The site addressed here, on a glycosyltransferase 2-like domain-containing protein, poses a problem of fit. It is largely helical and rich in tryptophan, methionine and aliphatic side chains, with polar groups scattered among them. Nonpolar contacts have little directionality, so a binder must both cover this surface and settle on it in a defined orientation. The starting design is a 72-residue minibinder. All structures and changes in binding described here are predicted by computation, not measured.

Target sequence: MPITVSVVVAVHNEEGSCVQVARELEAVFNDGLGQDAYELIFVDDMSSDNTLSILTDLRTSLPNLRVLHHEKNVGKSGGVRTGVMAAKGHIIAMLDGDGQNPAADVLNVAKRLLEAGPDIGLVAGERRRRQDTSSKKWASRWANGIRKKMLNDGSDDTGCGIKAIRREVFLRLPYFDNMHRYIPALVNREGYGSLFEPVDDRPRTTGQSKYTNIGRLWVALSDLPGVMWLNRRYRHPGNTTEV

Starting binder sequence: DEEEEEEEEQEELVDTFIQALKYLKKGDYEKARELGEYILRRAMKYAGENEDFEYLILFALMVFRMVLINQQ

The binder presents its first and third helices to the site. Helix 1 meets target Trp142, Ile146, Lys149, Met150 and Ile214, while helix 3 follows the target from Thr212 to Arg232. Each variant is made from, and compared with, the best design so far, called the parent.

Once L58K is made, the binder is predicted to grip the target far more tightly than the parent does. Binder Leu58, on helix 3, lies against target Trp218, and lysine keeps that contact. Its methylene chain can still cover the indole, while its positive charge may add an attraction to the aromatic ring, although such a cation–π interaction is only an inference. This variant becomes the parent.

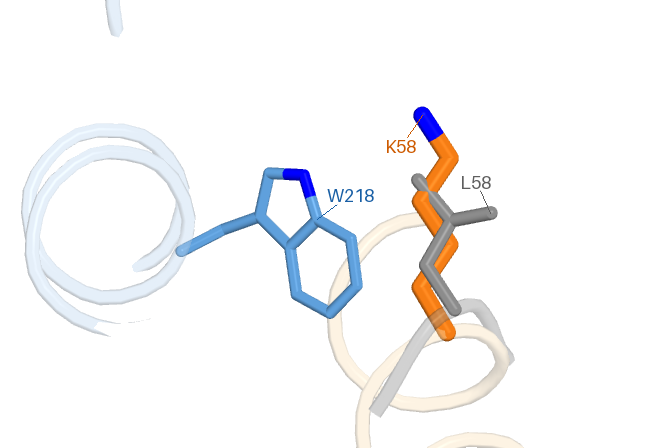
The L58K replacement beside target Trp218, with the old side chain in gray, the new one in orange and the target in blue. Dashes in these pictures mark polar contacts in a single prediction; the discussion ignores those that don't recur across predictions.

The variant carrying Y55R and F59I shows much poorer predicted binding. In the parent's helix 3, Tyr55 covers target Ile214, Gly215 and Trp218, and Phe59 nestles among Ile214, Leu217, Trp218 and Leu221. The variant cannot be placed reliably on the target. Removing broad aromatic rings from this nonpolar patch is a plausible cause, but neither replacement can be blamed separately, and both are discarded.

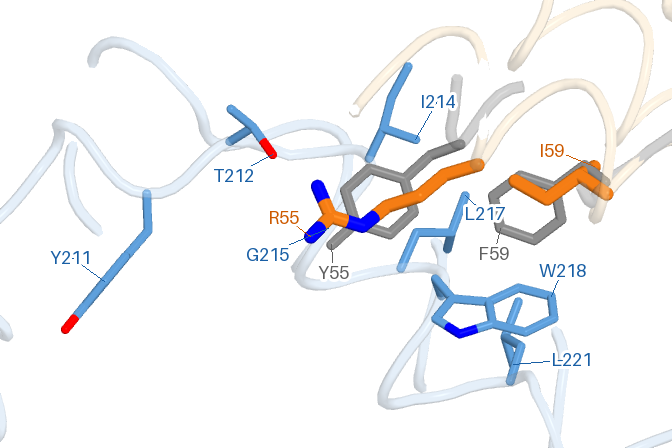
The Y55R and F59I replacements, with target residues including Ile214, Gly215, Leu217, Trp218 and Leu221.

Relative to the parent, K58E weakens the modelled association with the target. Glutamate still rests on target Trp218, but the surrounding contacts shift. Binder Ile18, Leu21 and Phe59 lose target Ile146, Met150 and Leu221, respectively, while binder Met62 gains Leu221 and Ile69 gains Pro225. Since the tryptophan contact survives the charge reversal, the result fits a preference for positive charge here. Lys58 stays.

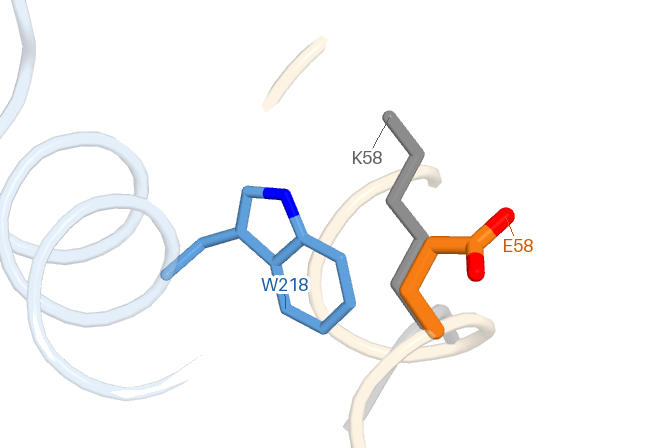
The K58E replacement beside target Trp218.

With D52I on the binder, computed affinity falls far below that of the parent. Binder Asp52, on helix 3, hydrogen-bonds to Thr212 in a target loop and also touches Ile214. Isoleucine has no polar side-chain atom to make that bond, and the variant finds no dependable binding orientation. The aspartate may therefore help fix the register of the helix, and it is retained.

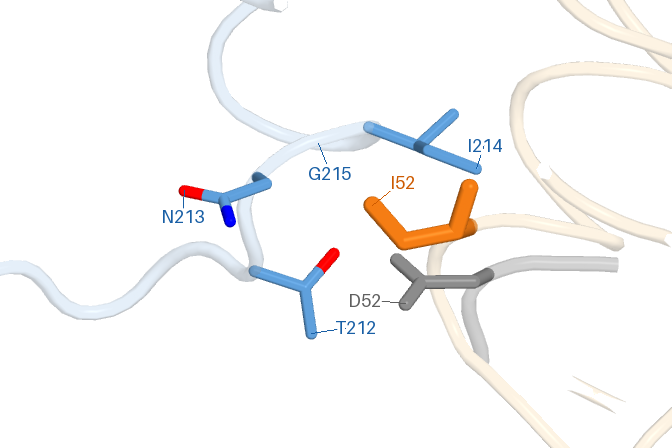
The D52I variant laid onto the parent's pose, near target Thr212, Asn213, Ile214 and Gly215.

As for L21M with F59G, the binder is expected to end up binding much worse. Leu21, on binder helix 1, contacts target Ile146 and Met150 in the parent, while Phe59 occupies the patch around target Leu217 and Trp218. No trustworthy complex emerges for the variant. Glycine removes the ring entirely and tends to destabilize helices, whereas methionine is a milder change, but their effects are not separated. Neither is carried forward.

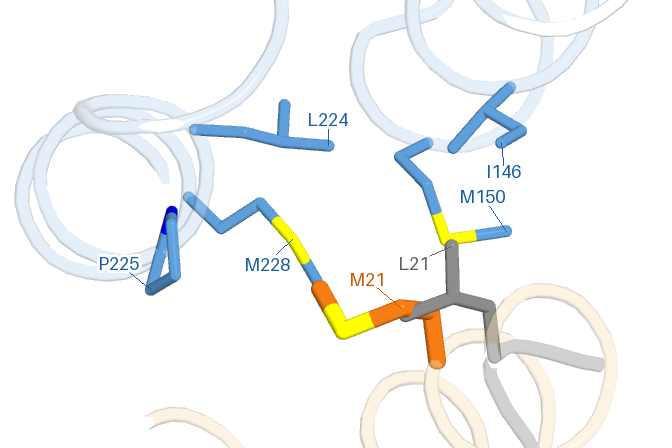
The L21M replacement, with target Ile146, Met150, Leu224, Pro225 and Met228.

Grafting Q10D onto the parent greatly loosens its predicted grip on the target. On binder helix 1, glutamine and aspartate both touch target Ile214, and the contact that disappears lies elsewhere, between binder Phe59 and target Leu221. This hardly explains so large an effect. One possibility is that a short, charged side chain is costly to shield from water beside an isoleucine. Gln10 is kept.

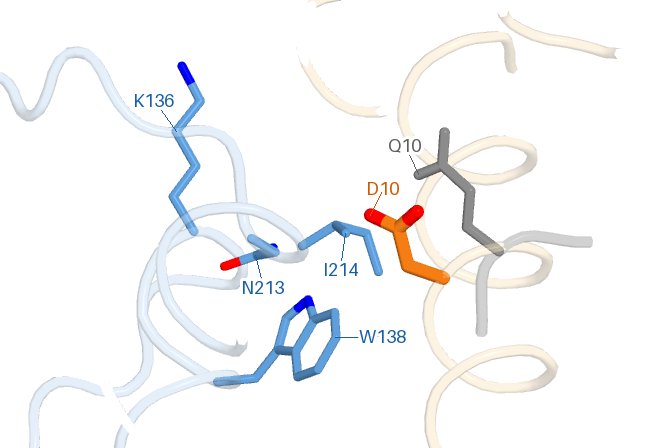
The Q10D replacement, with target Lys136, Trp138, Asn213 and Ile214.

Once K58F is made, the binder is predicted to hold the target far more loosely than the parent does. Phenylalanine could in principle stack on target Trp218, where binder Lys58 rests, yet the variant has no well-defined placement. Lysine thus outperforms aliphatic, acidic and aromatic alternatives, suggesting that a flexible cation suits this position better than nonpolar bulk. The parent stands.

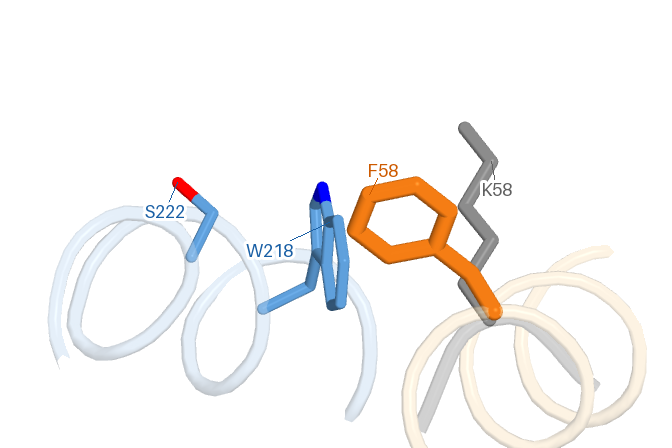
The K58F variant laid onto the parent's pose, beside target Trp218 and Ser222.

The variant combining F17V and L21W shows much poorer computed binding. On the parent's helix 1, Phe17 only grazes target Ile146 and Leu221, while Leu21 fits against Ile146 and Met150. The new contacts are unknown because the variant's position is uncertain. Tryptophan may be too large for the space, or the smaller, β-branched valine may undermine the helix. Both replacements are dropped.

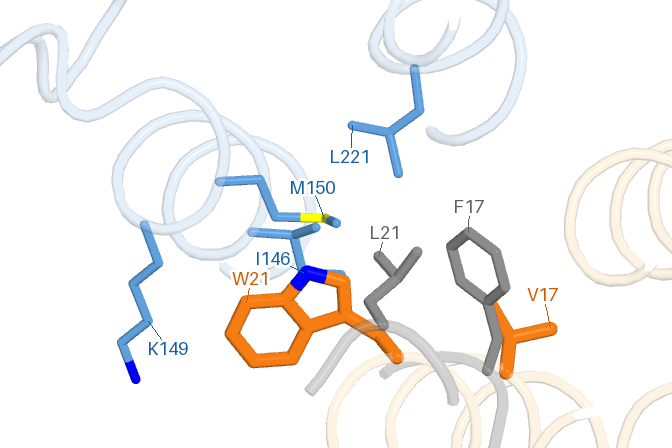
The L21W and F17V replacements, with target Ile146, Lys149, Met150 and Leu221.

Relative to the parent, E7Q with L21E sharply weakens the predicted association. Binder Glu7, on helix 1, has no lasting contact with the target, whereas glutamate at position 21 would bring a charge against nonpolar target Ile146 and Met150. That mismatch is the likelier cause, though the variant yields no reliable structure and does not isolate it. Leu21 remains, as does Glu7.

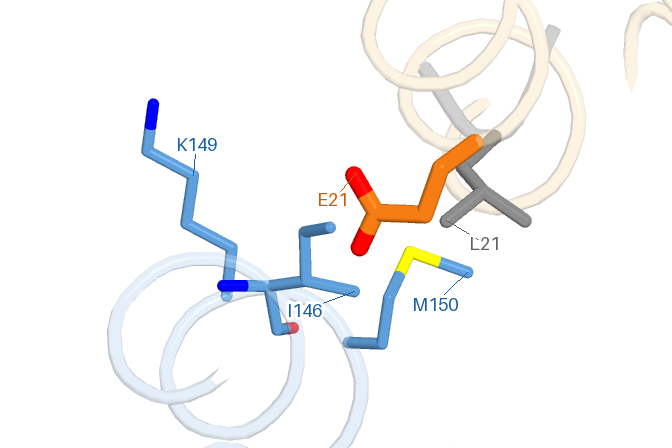
The L21E replacement, with the variant laid onto the parent's pose near target Ile146, Lys149 and Met150.

With L24I on the binder, predicted affinity rises above that of the parent. Neither leucine nor isoleucine at this helix 1 position touches the target consistently. The gains appear on helix 3, where binder Met62 reaches target Leu221 and Ile69 reaches Pro225. Moving the side-chain branch may adjust how the binder's helices sit together, an indirect effect that the contacts cannot establish. This variant becomes the parent.

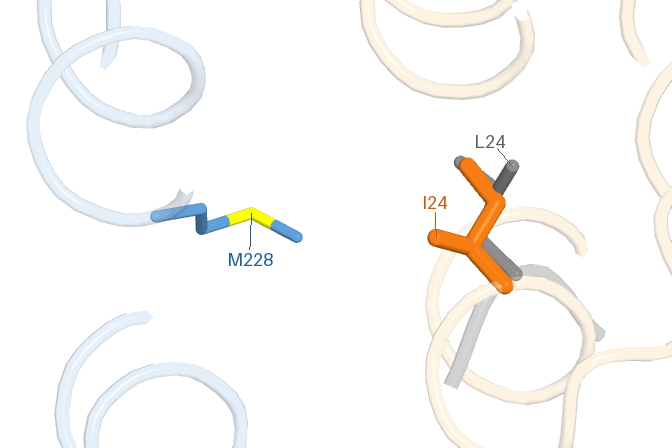
The L24I replacement, shown with target Met228.

As for K25G, the binder is expected to bind about as well as before. Lys25, on helix 1, only brushes target Lys149 and Met150 in this parent, and glycine makes no persistent contact, while binder Phe17 gains one with target Leu221. The lysine apparently contributes little, or its loss is offset. The parent keeps Lys25.

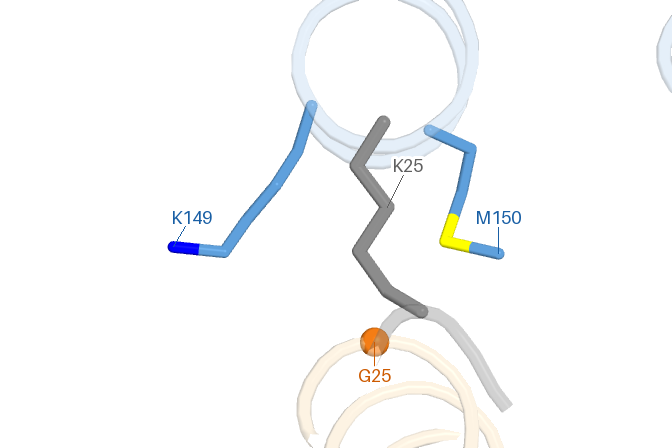
The K25G replacement beside target Lys149 and Met150.

Grafting L56V and R65M onto the parent loosens its modelled grip. Both positions lie on binder helix 3. Val56 preserves leucine's contact with target Ile214, and Met65 settles on Pro225, where arginine only skimmed Ser222 and Pro225. Binder Met66 and Asn70 gain packing against target Leu224 and Arg232, respectively, but binder Gln10 loses Ile214. A poorer fit around Ile214 might outweigh the gains, or the arginine's charge might matter; the contacts do not decide. The pair is set aside.

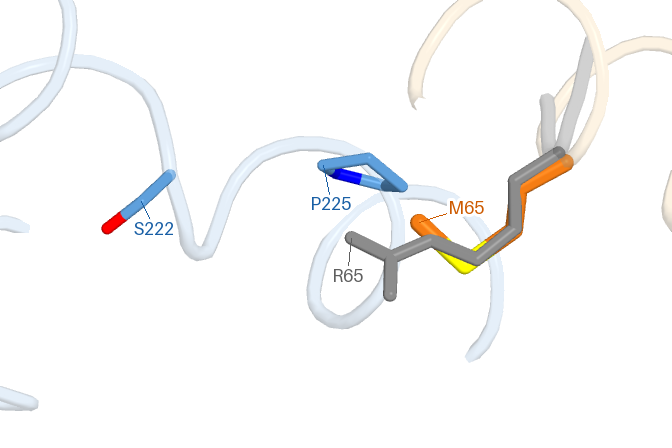
The R65M replacement beside target Ser222 and Pro225.

Once V14L and I18T are made, the binder is predicted to grip the target more tightly than the parent does. On helix 1, Val14 touches target Ile214, whereas the longer leucine also reaches Trp142 and Leu217. Thr18 trades isoleucine's packing against target Trp142 and Ile146 for a hydrogen bond to Trp142. Binder Phe17 now lies against Trp142 and Ile146, and Asp52 gains a hydrogen bond to the backbone of target Ile214. The replacements seem complementary, one extending nonpolar cover and the other supplying a polar partner, but the credit cannot be divided. Both pass into the new parent.

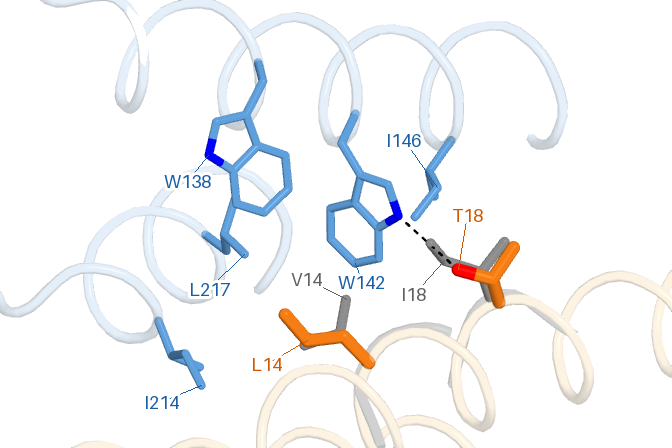
The V14L and I18T replacements, with target Trp138, Trp142, Ile146, Ile214 and Leu217.

The variant carrying K22L and N70F shows poorer predicted binding. On helix 1, Leu22 reaches target Lys149 and Met150, where lysine had no stable contact. On helix 3, Phe70 lies against target Met228, Trp229 and Arg232 but gives up asparagine's hydrogen bonds to Arg232. Elsewhere, binder Leu14 gains target Trp138 and binder Tyr29 hydrogen-bonds to Arg232, while the bond from Thr18 to target Trp142 disappears and binder Lys25 and Met62 lose Met150 and Leu221, respectively. The added nonpolar contact apparently fails to repay these losses, and neither replacement is kept.

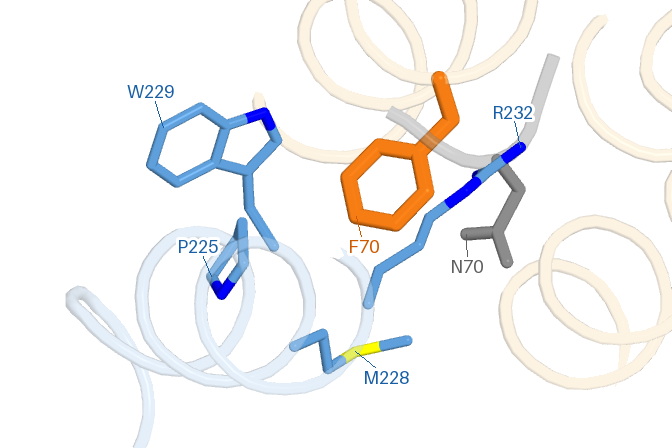
The N70F replacement, with target Pro225, Met228, Trp229 and Arg232.

Relative to the parent, D15Q leaves the computed association essentially unaltered. Neither aspartate nor glutamine at this position on binder helix 1 engages the target steadily, which probably explains why removing the charge matters so little. Asp15 is retained.

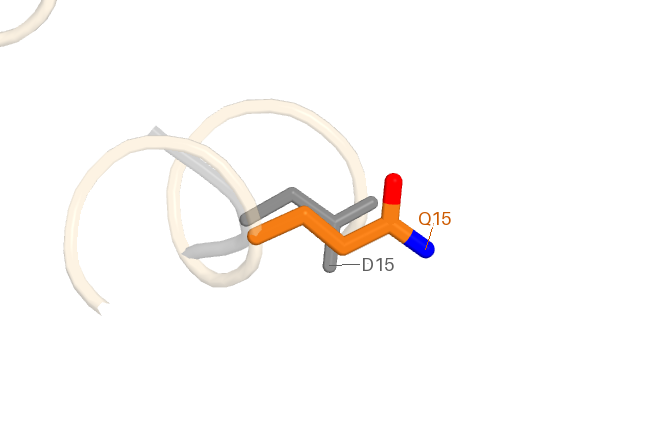
The D15Q replacement, with no target residue close enough to be drawn.

The best design overall carries V14L, I18T, L24I and L58K. It is predicted to bind far better than the starting design, and its interface is modelled with confidence.

Final binder sequence: DEEEEEEEEQEELLDTFTQALKYIKKGDYEKARELGEYILRRAMKYAGENEDFEYLIKFALMVFRMVLINQQ

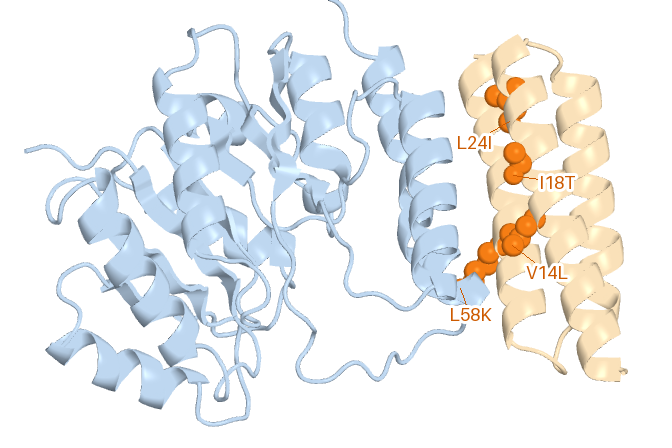
The whole final complex, with the target in pale blue, the binder in pale orange and the side chains that differ from the start as orange spheres.

For this target, the predictions favor a close nonpolar fit held in register by well-placed polar groups. On binder helix 3, aromatic Tyr55 and Phe59 cover the target from Ile214 to Leu221, with Leu56 alongside, and Met62, Met66 and Ile69 extend that cover toward Trp229. The clearest single preferences on the binder are lysine at position 58 beside target Trp218, hydrogen-bonding aspartate at 52 beside Thr212, and neutral glutamine over aspartate at 10 beside Ile214. Helix 1 is also favored with isoleucine at 24 and with Leu14 paired with the small, polar Thr18. Support for a medium-sized nonpolar residue at binder position 21, and for a hydrogen-bonding partner of target Arg232 at 70, comes only from paired replacements, while positions 15 and 25 tolerate the changes tried. The predictions argue against stripping out the aromatic rings, placing acidic groups against the target's nonpolar side chains, and exchanging polar contacts for hydrophobic bulk, even where that bulk makes new contacts.